# A minibinder against a Gilvimarinus nucleotidyltransferase family protein

The surface covered by the binder brought together both ends of its target, a nucleotidyltransferase family protein from Gilvimarinus. It ran from an aromatic patch at the N-terminus, across helices from the middle of the chain, to a C-terminal stretch rich in charged residues. No binder described here was made or assayed, and all structures and effects on binding were computed.

Target sequence, possibly one domain of the protein: MSFDQWVTHSDHLVALIVAAGFSNRFGSADKRSAKLDKHQTLLAASYASAARFFTNCRVLIRDDDDIRALGLAPETPVCRTQHARQGQGASMADGFKALLTDDALANVQSAAVWLGDIPHITPSTLTQLSCKANPDNIIRPIWADQIGHPVFFGRRFWPELAELHGDKGAAKILKHYHATYQTIAVEDSGVCRDIDTQDDFKSLQLQLASTRGTRYANLHRDD

Starting minibinder, 91 residues: SEAAFRYTRTKLVNYIEIQVEEKDGNLSAADVQSLIRQSIDAIKRYGGLRDARELLPEVEAIQARFERSGGSRRAKARAVDDLLEAIRAYA

Structure prediction before any mutation:
Amino acid sequence: MSFDQWVTHSDHLVALIVAAGFSNRFGSADKRSAKLDKHQTLLAASYASAARFFTNCRVLIRDDDDIRALGLAPETPVCRTQHARQGQGASMADGFKALLTDDALANVQSAAVWLGDIPHITPSTLTQLSCKANPDNIIRPIWADQIGHPVFFGRRFWPELAELHGDKGAAKILKHYHATYQTIAVEDSGVCRDIDTQDDFKSLQLQLASTRGTRYANLHRDD
Amino acid sequence: SEAAFRYTRTKLVNYIEIQVEEKDGNLSAADVQSLIRQSIDAIKRYGGLRDARELLPEVEAIQARFERSGGSRRAKARAVDDLLEAIRAYA
């Protein structure tokens, strides 16, 4: 994909990073602010991964959250929910209301709903999914028979998503539209790798430490 | 406008890094030439008079050096590093 094609796609997309939930299986700690290294929290890594690909991003946090405590830059584009304790559905509804009323997003055709605990989806995977997204479809990745994230919701569905309630989040919409949404086979296990426990988090830390020094190794390798 | 090009610079840096990552750093000389050319085109298309005066000559110099180099592995790495540095450092 050329830079011009990539710019054209990204102008019509928004990433909604869902980060208003509570860390029930992460022990007493807030998983969003857990440090992957001395510089970056789990939420900051997830946002950075999305923001590298998507021009338009919004991070959905609770109304009383401190952006700095979450490890986010002050200029991070956030939207806030007062309904997080009512469940993921209520939080997502506030997220989609914010998207619908944001004049900067008037020309956006689809929203990638990105979980704040999935920090390592590859850009190739995002390209593959985003090329299929349009205002009238729902796109979801599948890896090794496991349905994953992000889920792309065409703008047609945003009003219905803005009316969600309770715990179920988008699952009710996905079940209702099961026959009409499209799954895309991907080679990236990262679409299914959410971070729920301290053990998951430690595994991620070890994985990132082992690969960080080699990202451009082949480019800089001596003959 | 200057504000619009600031977004274009950020997207261009991200695009270059993504292309390098997708190939695990195994870029051909043609890949590097394509990244430089697309950067020049983006500066010309989305940039203003200041960008054409201050950033474009730096990127064109990177292109000329790379073309003279014969496309060795070290020349490819240097061209990508210089390209990213020039775009990031421009303020």

Binder helices 1 and 2 enclosed target F3, and helix 1 continued past target R52, P123 and R215. The loop after helix 1 joined helix 4 in meeting target residues N218 to D223. A script chose the swaps, and each design was built from and compared with the incumbent, the best design up to that point. Position numbers in swaps always refer to the binder.

## Helix 1 and the target's aromatic and basic patches

The first design changed E to Q at position 21, E to N at position 22 and A to E at position 77, and was predicted to diminish binding greatly. Binder E21 had formed salt bridges with target R52 and R215, whereas the neutral glutamine only rested against target P123. The new N22 preserved the contacts with target S124, while E77 left target L219 and H220 for Y216. Lost charge pairing was a plausible cause, though not an isolated one.

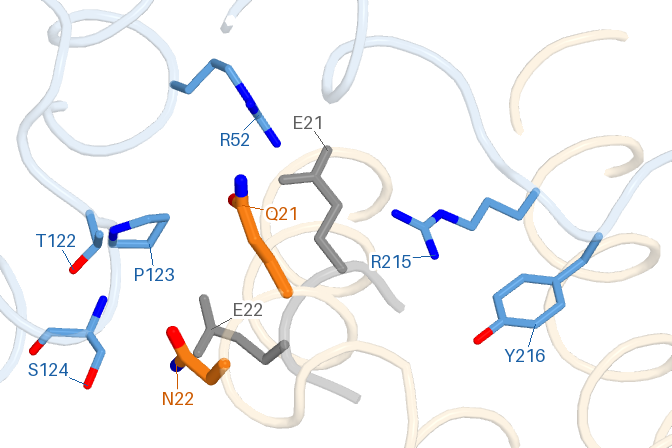
E to Q at position 21 and E to N at position 22 near target R52, P123, S124 and R215, with old side chains gray, new ones orange and target residues blue. Each close-up shows one of several predicted models, with close polar atoms joined by dashes; the discussion ignores those that don't recur across predictions.

Swapping Y to R at position 15, V to T at position 20 and D to F at position 81 also brought a steep fall in predicted binding. The variant could not be placed reliably, so only the old contacts offered clues. Binder Y15 had lain against target S2, F3 and W6 and hydrogen-bonded to the nearby backbone, and arginine may have been a poor substitute for its ring. Binder V20 had touched target Y216, and D81 had hydrogen-bonded to target H220.

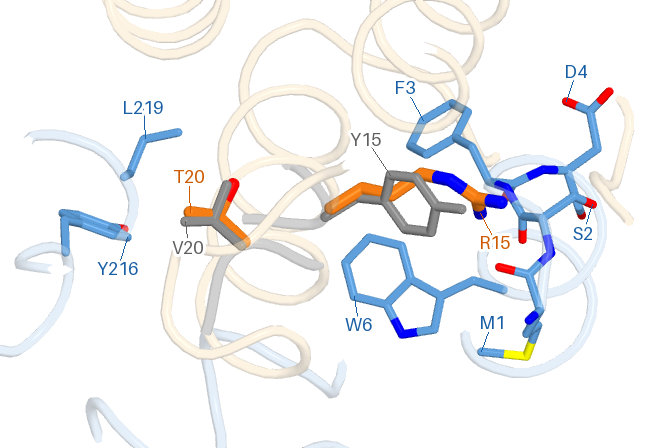
Y to R at position 15 and V to T at position 20, overlaid on the earlier pose, with target F3, W6, Y216 and L219.

With K to R at position 11, L to I at position 12 and E to K at position 21, binding was expected to diminish sharply. No dependable arrangement emerged. Two swaps were conservative, although isoleucine's branching could have altered the fit that L12 had against target F3. The third put a positive charge where a glutamate had paired with target R52 and R215.

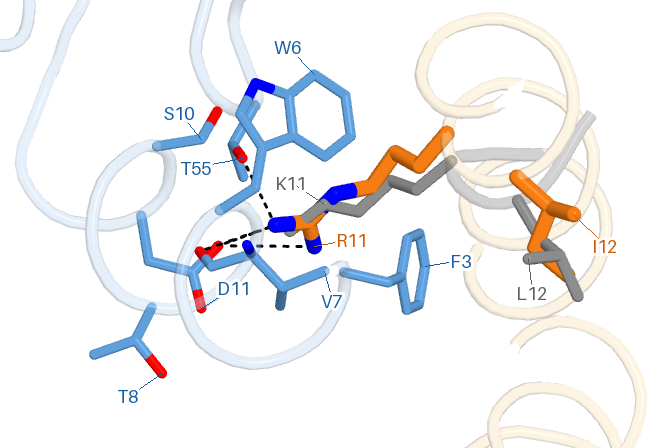
K to R at position 11 and L to I at position 12 beside target F3, W6, S10 and T55.

The next design, L to F at position 12, N to L at position 26 and Q to L at position 38, was predicted to diminish binding severely. Its placement was uncertain. Binder N26 had lain against target N218, and Q38 had hydrogen-bonded to the backbone of target F3, which a leucine side chain cannot do. A larger residue at position 12 might also have crowded that phenylalanine.

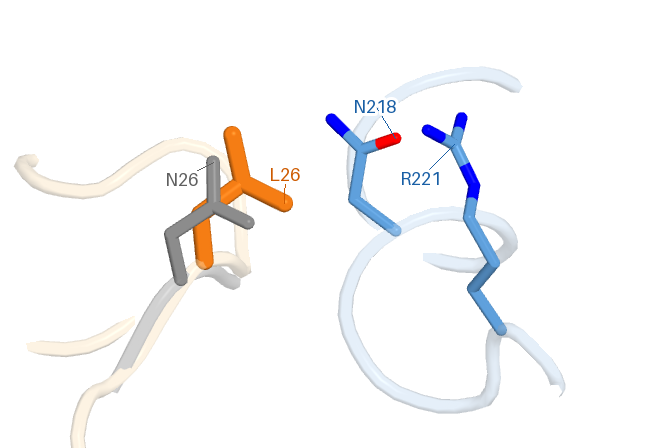
N to L at position 26 with target N218 and R221.

Predicted binding diminished, though less drastically, after swaps of E to W at position 21, R to K at position 74 and K to R at position 76. Tryptophan lay against target H120, P123 and R215 but could not form the glutamate's salt bridges. Binder K74 did not maintain the arginine's pairing with target D222, and R76 found no lasting partner. The added nonpolar contact apparently failed to repay the lost charge interactions.

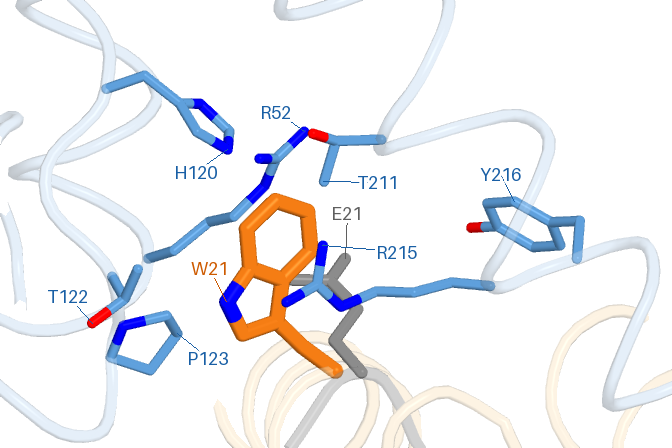
E to W at position 21 among target R52, H120, P123 and R215.

Changing L to D at position 12, E to K at position 17 and R to Y at position 74 was predicted to diminish binding heavily. The complex was unresolved, but each swap had a possible cost. Aspartate put a charge where leucine had met target F3, lysine replaced an acid that had grazed target R52, and tyrosine could not form a salt bridge with target D222.

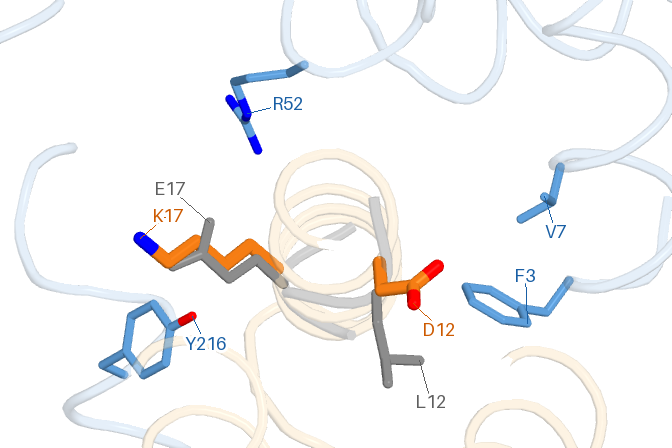
L to D at position 12 and E to K at position 17 near target F3, V7, R52 and Y216.

A large predicted loss likewise followed K to D at position 11, N to W at position 14 and G to T at position 25. No trustworthy pose was found. Binder K11 had stretched along target F3, W6 and V7 and hydrogen-bonded to S10 and T55, a span probably beyond the short aspartate. The other swaps added bulk near target R52 and N218.

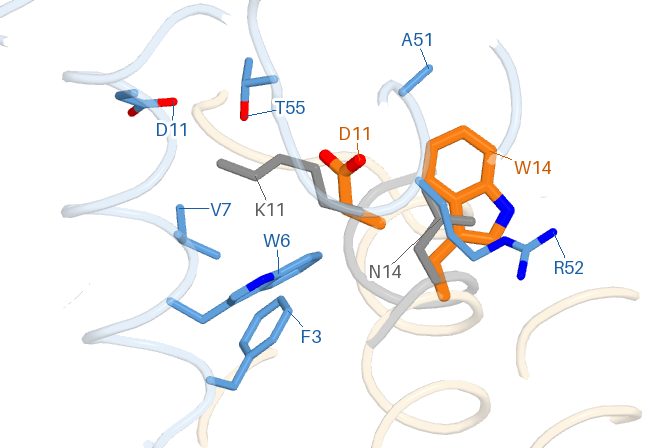
K to D at position 11 and N to W at position 14 with target F3, W6, R52 and T55.

Together, E to Y at position 17, E to Q at position 21 and R to E at position 73 were expected to diminish binding greatly. The binding mode was again uncertain. Two acids had been removed from the neighborhood of target R52, and the binder arginine that had paired with target D223 now shared its negative charge.

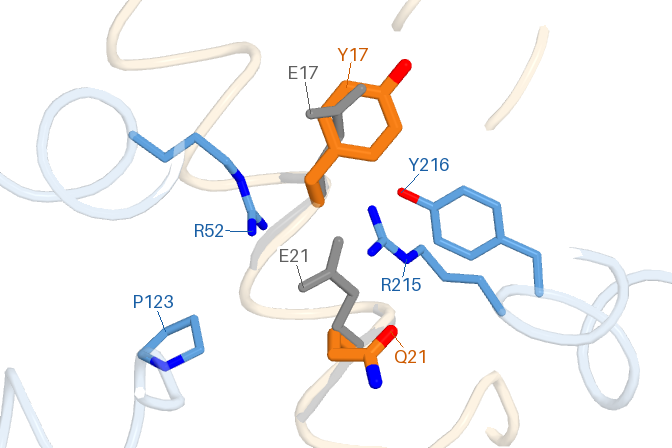
E to Q at position 21 and E to Y at position 17, superposed on the earlier pose, with target R52, P123, R215 and Y216.

The combination of K to R at position 11, V to L at position 20 and G to L at position 48 was predicted to boost binding. Binder R11 retained contact with target F3 and W6 and the hydrogen bonds to S10 and T55, and added bonds to the backbone of target R52 and F53. Its guanidinium group, which can donate hydrogen bonds in several directions, seemed well suited to that site. Binder L20 met target L219 instead of Y216, while L48 made no persistent contact.

No swap could be credited alone, but the earlier loss in a design containing R11 now seemed more likely to have come from its companions. This design became the incumbent, and all three swaps were carried forward.

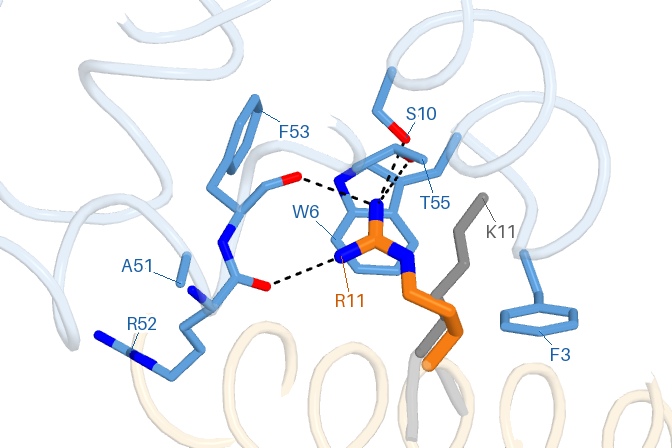
K to R at position 11 with target F3, W6, S10, R52, F53 and T55.

Binding was predicted to stay about the same with Y to W at position 15, A to M at position 42 and D to L at position 81. Tryptophan covered the same target residues as tyrosine but lost the hydrogen bond to the backbone of target F3, and methionine touched F3 as alanine had. Binder L81 traded a hydrogen bond to target H220 for contact with Y216, L219 and H220. Gains and losses may have canceled, and the incumbent stayed.

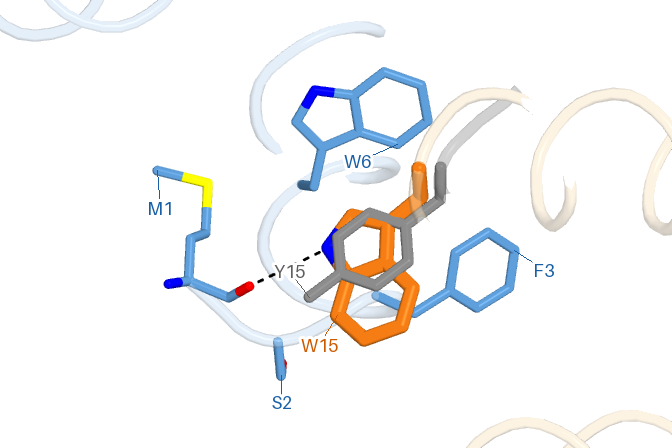
Y to W at position 15 beside target M1, S2, F3 and W6.

Swaps of R to V at position 11, E to N at position 22 and R to Q at position 73 diminished predicted binding. Valine still touched target F3 and W6 but made none of the arginine's hydrogen bonds, which suggested that nonpolar contact alone was insufficient there. Binder N22 only brushed target P123 and S124, and Q73 hydrogen-bonded to the target's tail without the salt bridge to D223.

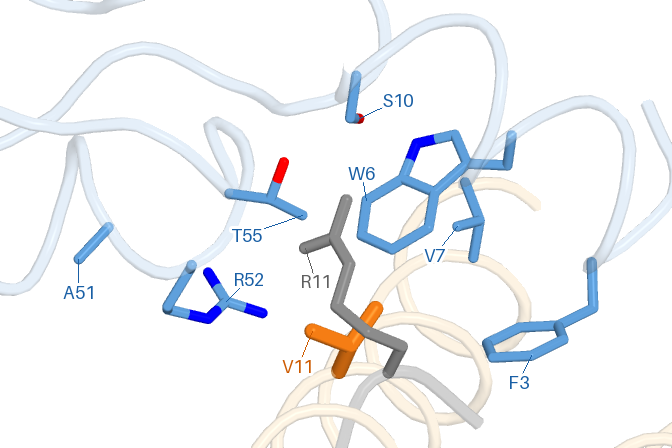
R to V at position 11 with target F3, W6, S10, R52 and T55.

## The binder's loop and helix 4 along the target's tail

The design carrying L to V at position 12, D to T at position 24 and G to M at position 25 was predicted to diminish binding sharply. It had no reliable placement. Binder D24 had hydrogen-bonded to target N218 through both side chain and backbone, and replacing the neighboring glycine could have restricted the loop. The smaller valine may also have covered target F3 less well.

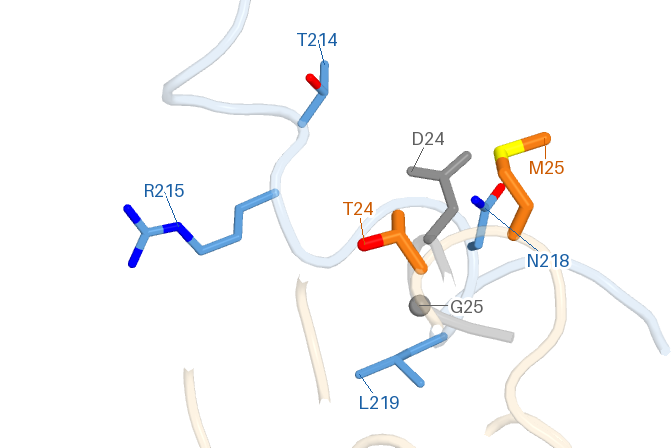
D to T at position 24 and G to M at position 25 near target R215, N218 and L219.

For E to W at position 21, D to W at position 24 and R to E at position 73, the prediction was greatly diminished binding. Binder W21 lay against target T122 and P123 with no salt bridge to R52, and W24 lost hold of target N218. Binder R73 had bonded to the tail's backbone and paired with target D223, whereas E73 only skimmed that aspartate, consistent with repulsion. Binder R11 also lost its bonds to the target backbone.

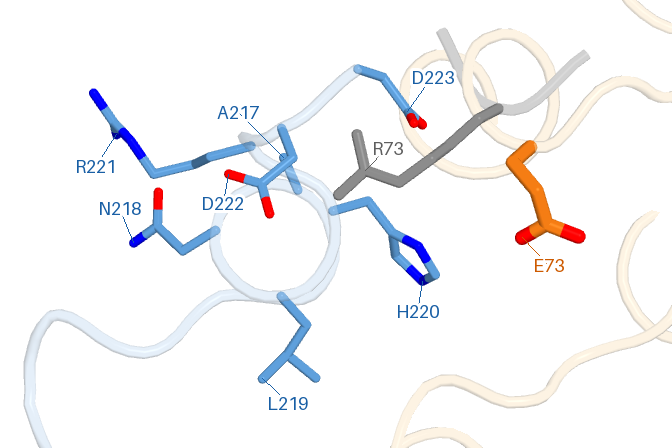
R to E at position 73 alongside target N218, H220, R221 and D223.

Little change in binding was expected from L to F at position 20, D to E at position 24 and N to S at position 26. Phenylalanine kept the contact with target L219, while E24 and S26 gave up hydrogen bonds to target N218 and R221, respectively. Those loop contacts therefore appeared dispensable, at least in this combination. The incumbent was retained.

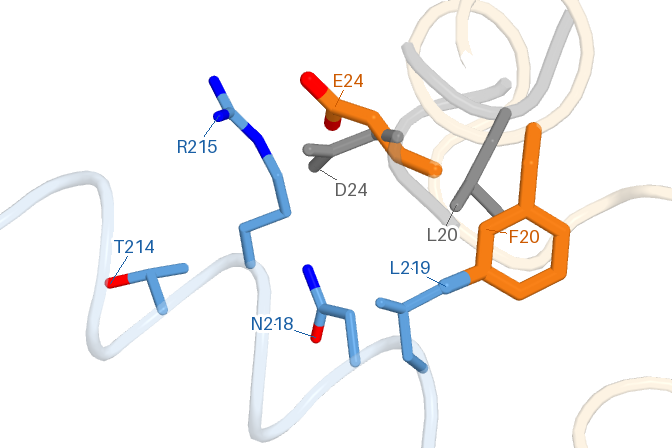
L to F at position 20 and D to E at position 24 with target R215, N218 and L219.

Changing L to R at position 12, D to E at position 24 and R to Q at position 74 was predicted to diminish binding steeply. The variant could not be positioned with confidence. Since E24 had just been tolerated, the likelier causes were the charge introduced beside target F3 and the removal of the salt bridge to target D222.

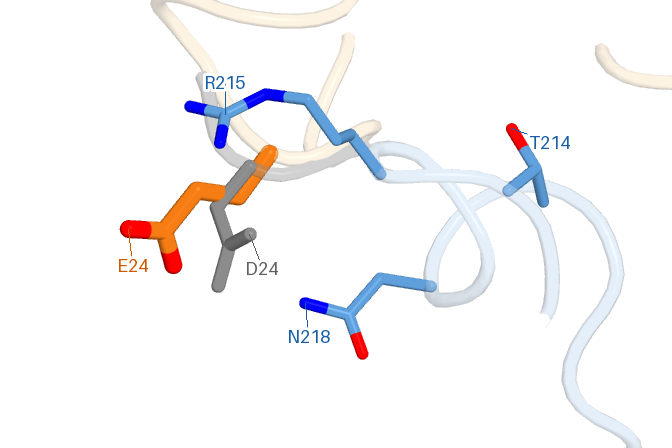
D to E at position 24 near target T214, R215 and N218.

Swapping E to A at position 22, I to L at position 40 and V to I at position 80 was predicted to boost binding. Binder I80 sat against target L219, which valine had only grazed in the incumbent, plausibly because of its extra carbon. Binder A22 largely withdrew from target S124, and L40 had no steady partner, so their contacts did not explain the gain. Elsewhere, binder E17 formed a salt bridge with target R215 and L20 met target Y216, while E21 lost some close contact with target P123 and R215. All three swaps were kept.

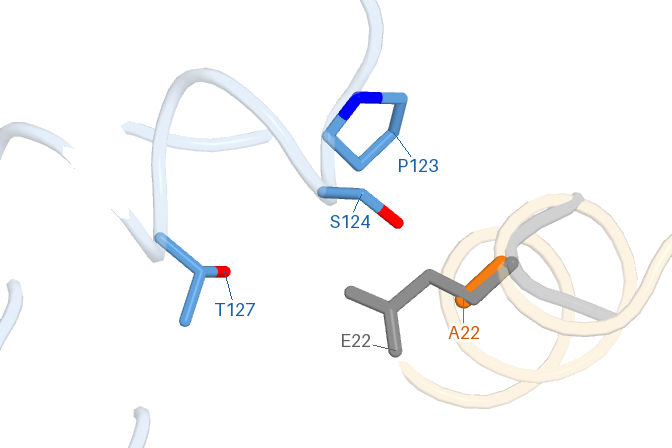
E to A at position 22 beside target P123, S124 and T127.

## The interface as a whole

That design was the best overall, and its six swaps were predicted to boost binding greatly over the start, with a confidently modelled interface. It carried R11, L20, A22, L40, L48 and I80.

Final sequence: SEAAFRYTRTRLVNYIEIQLEAKDGNLSAADVQSLIRQSLDAIKRYGLLRDARELLPEVEAIQARFERSGGSRRAKARAIDDLLEAIRAYA

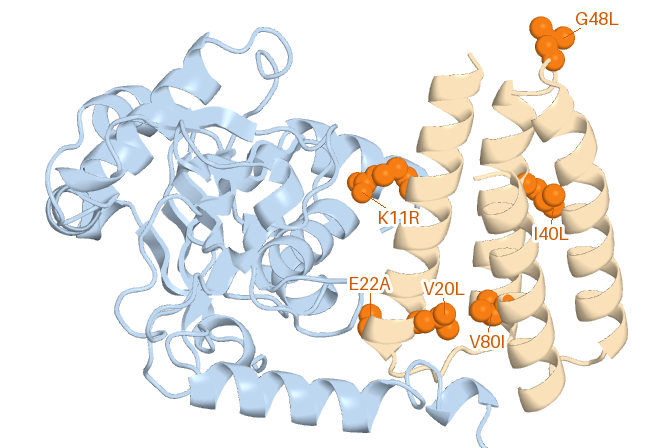
The final complex, with the target pale blue, the binder pale orange and side chains that differ from the start as orange spheres.

Because swaps always came in groups, the preferences of single positions remained inferences. Around target F3 and W6, the predictions favored an aromatic residue at binder position 15, leucine at 12, and a long hydrogen-bond donor at 11, where arginine also reached the target backbone. Binder Q38 and R45 bordered this patch, bonding to the backbone of target F3 and to target D4. Facing target R52 and R215, the predictions favored glutamate at position 21, supported by another at 17.

Along the target's tail, they favored sizeable hydrophobic side chains at positions 20 and 80, against target Y216 and L219, and arginine at 73, opposite target D223. Arginine at 74 was also present in every favored design, although its salt bridge did not persist in the final one. Positions 22, 24, 26, 42 and 81 accepted some substitutions. The predictions argued against shortening the side chain at 11, placing an acid at 73 and, above all, replacing L12 or E21, since every design that did so was expected to bind less well.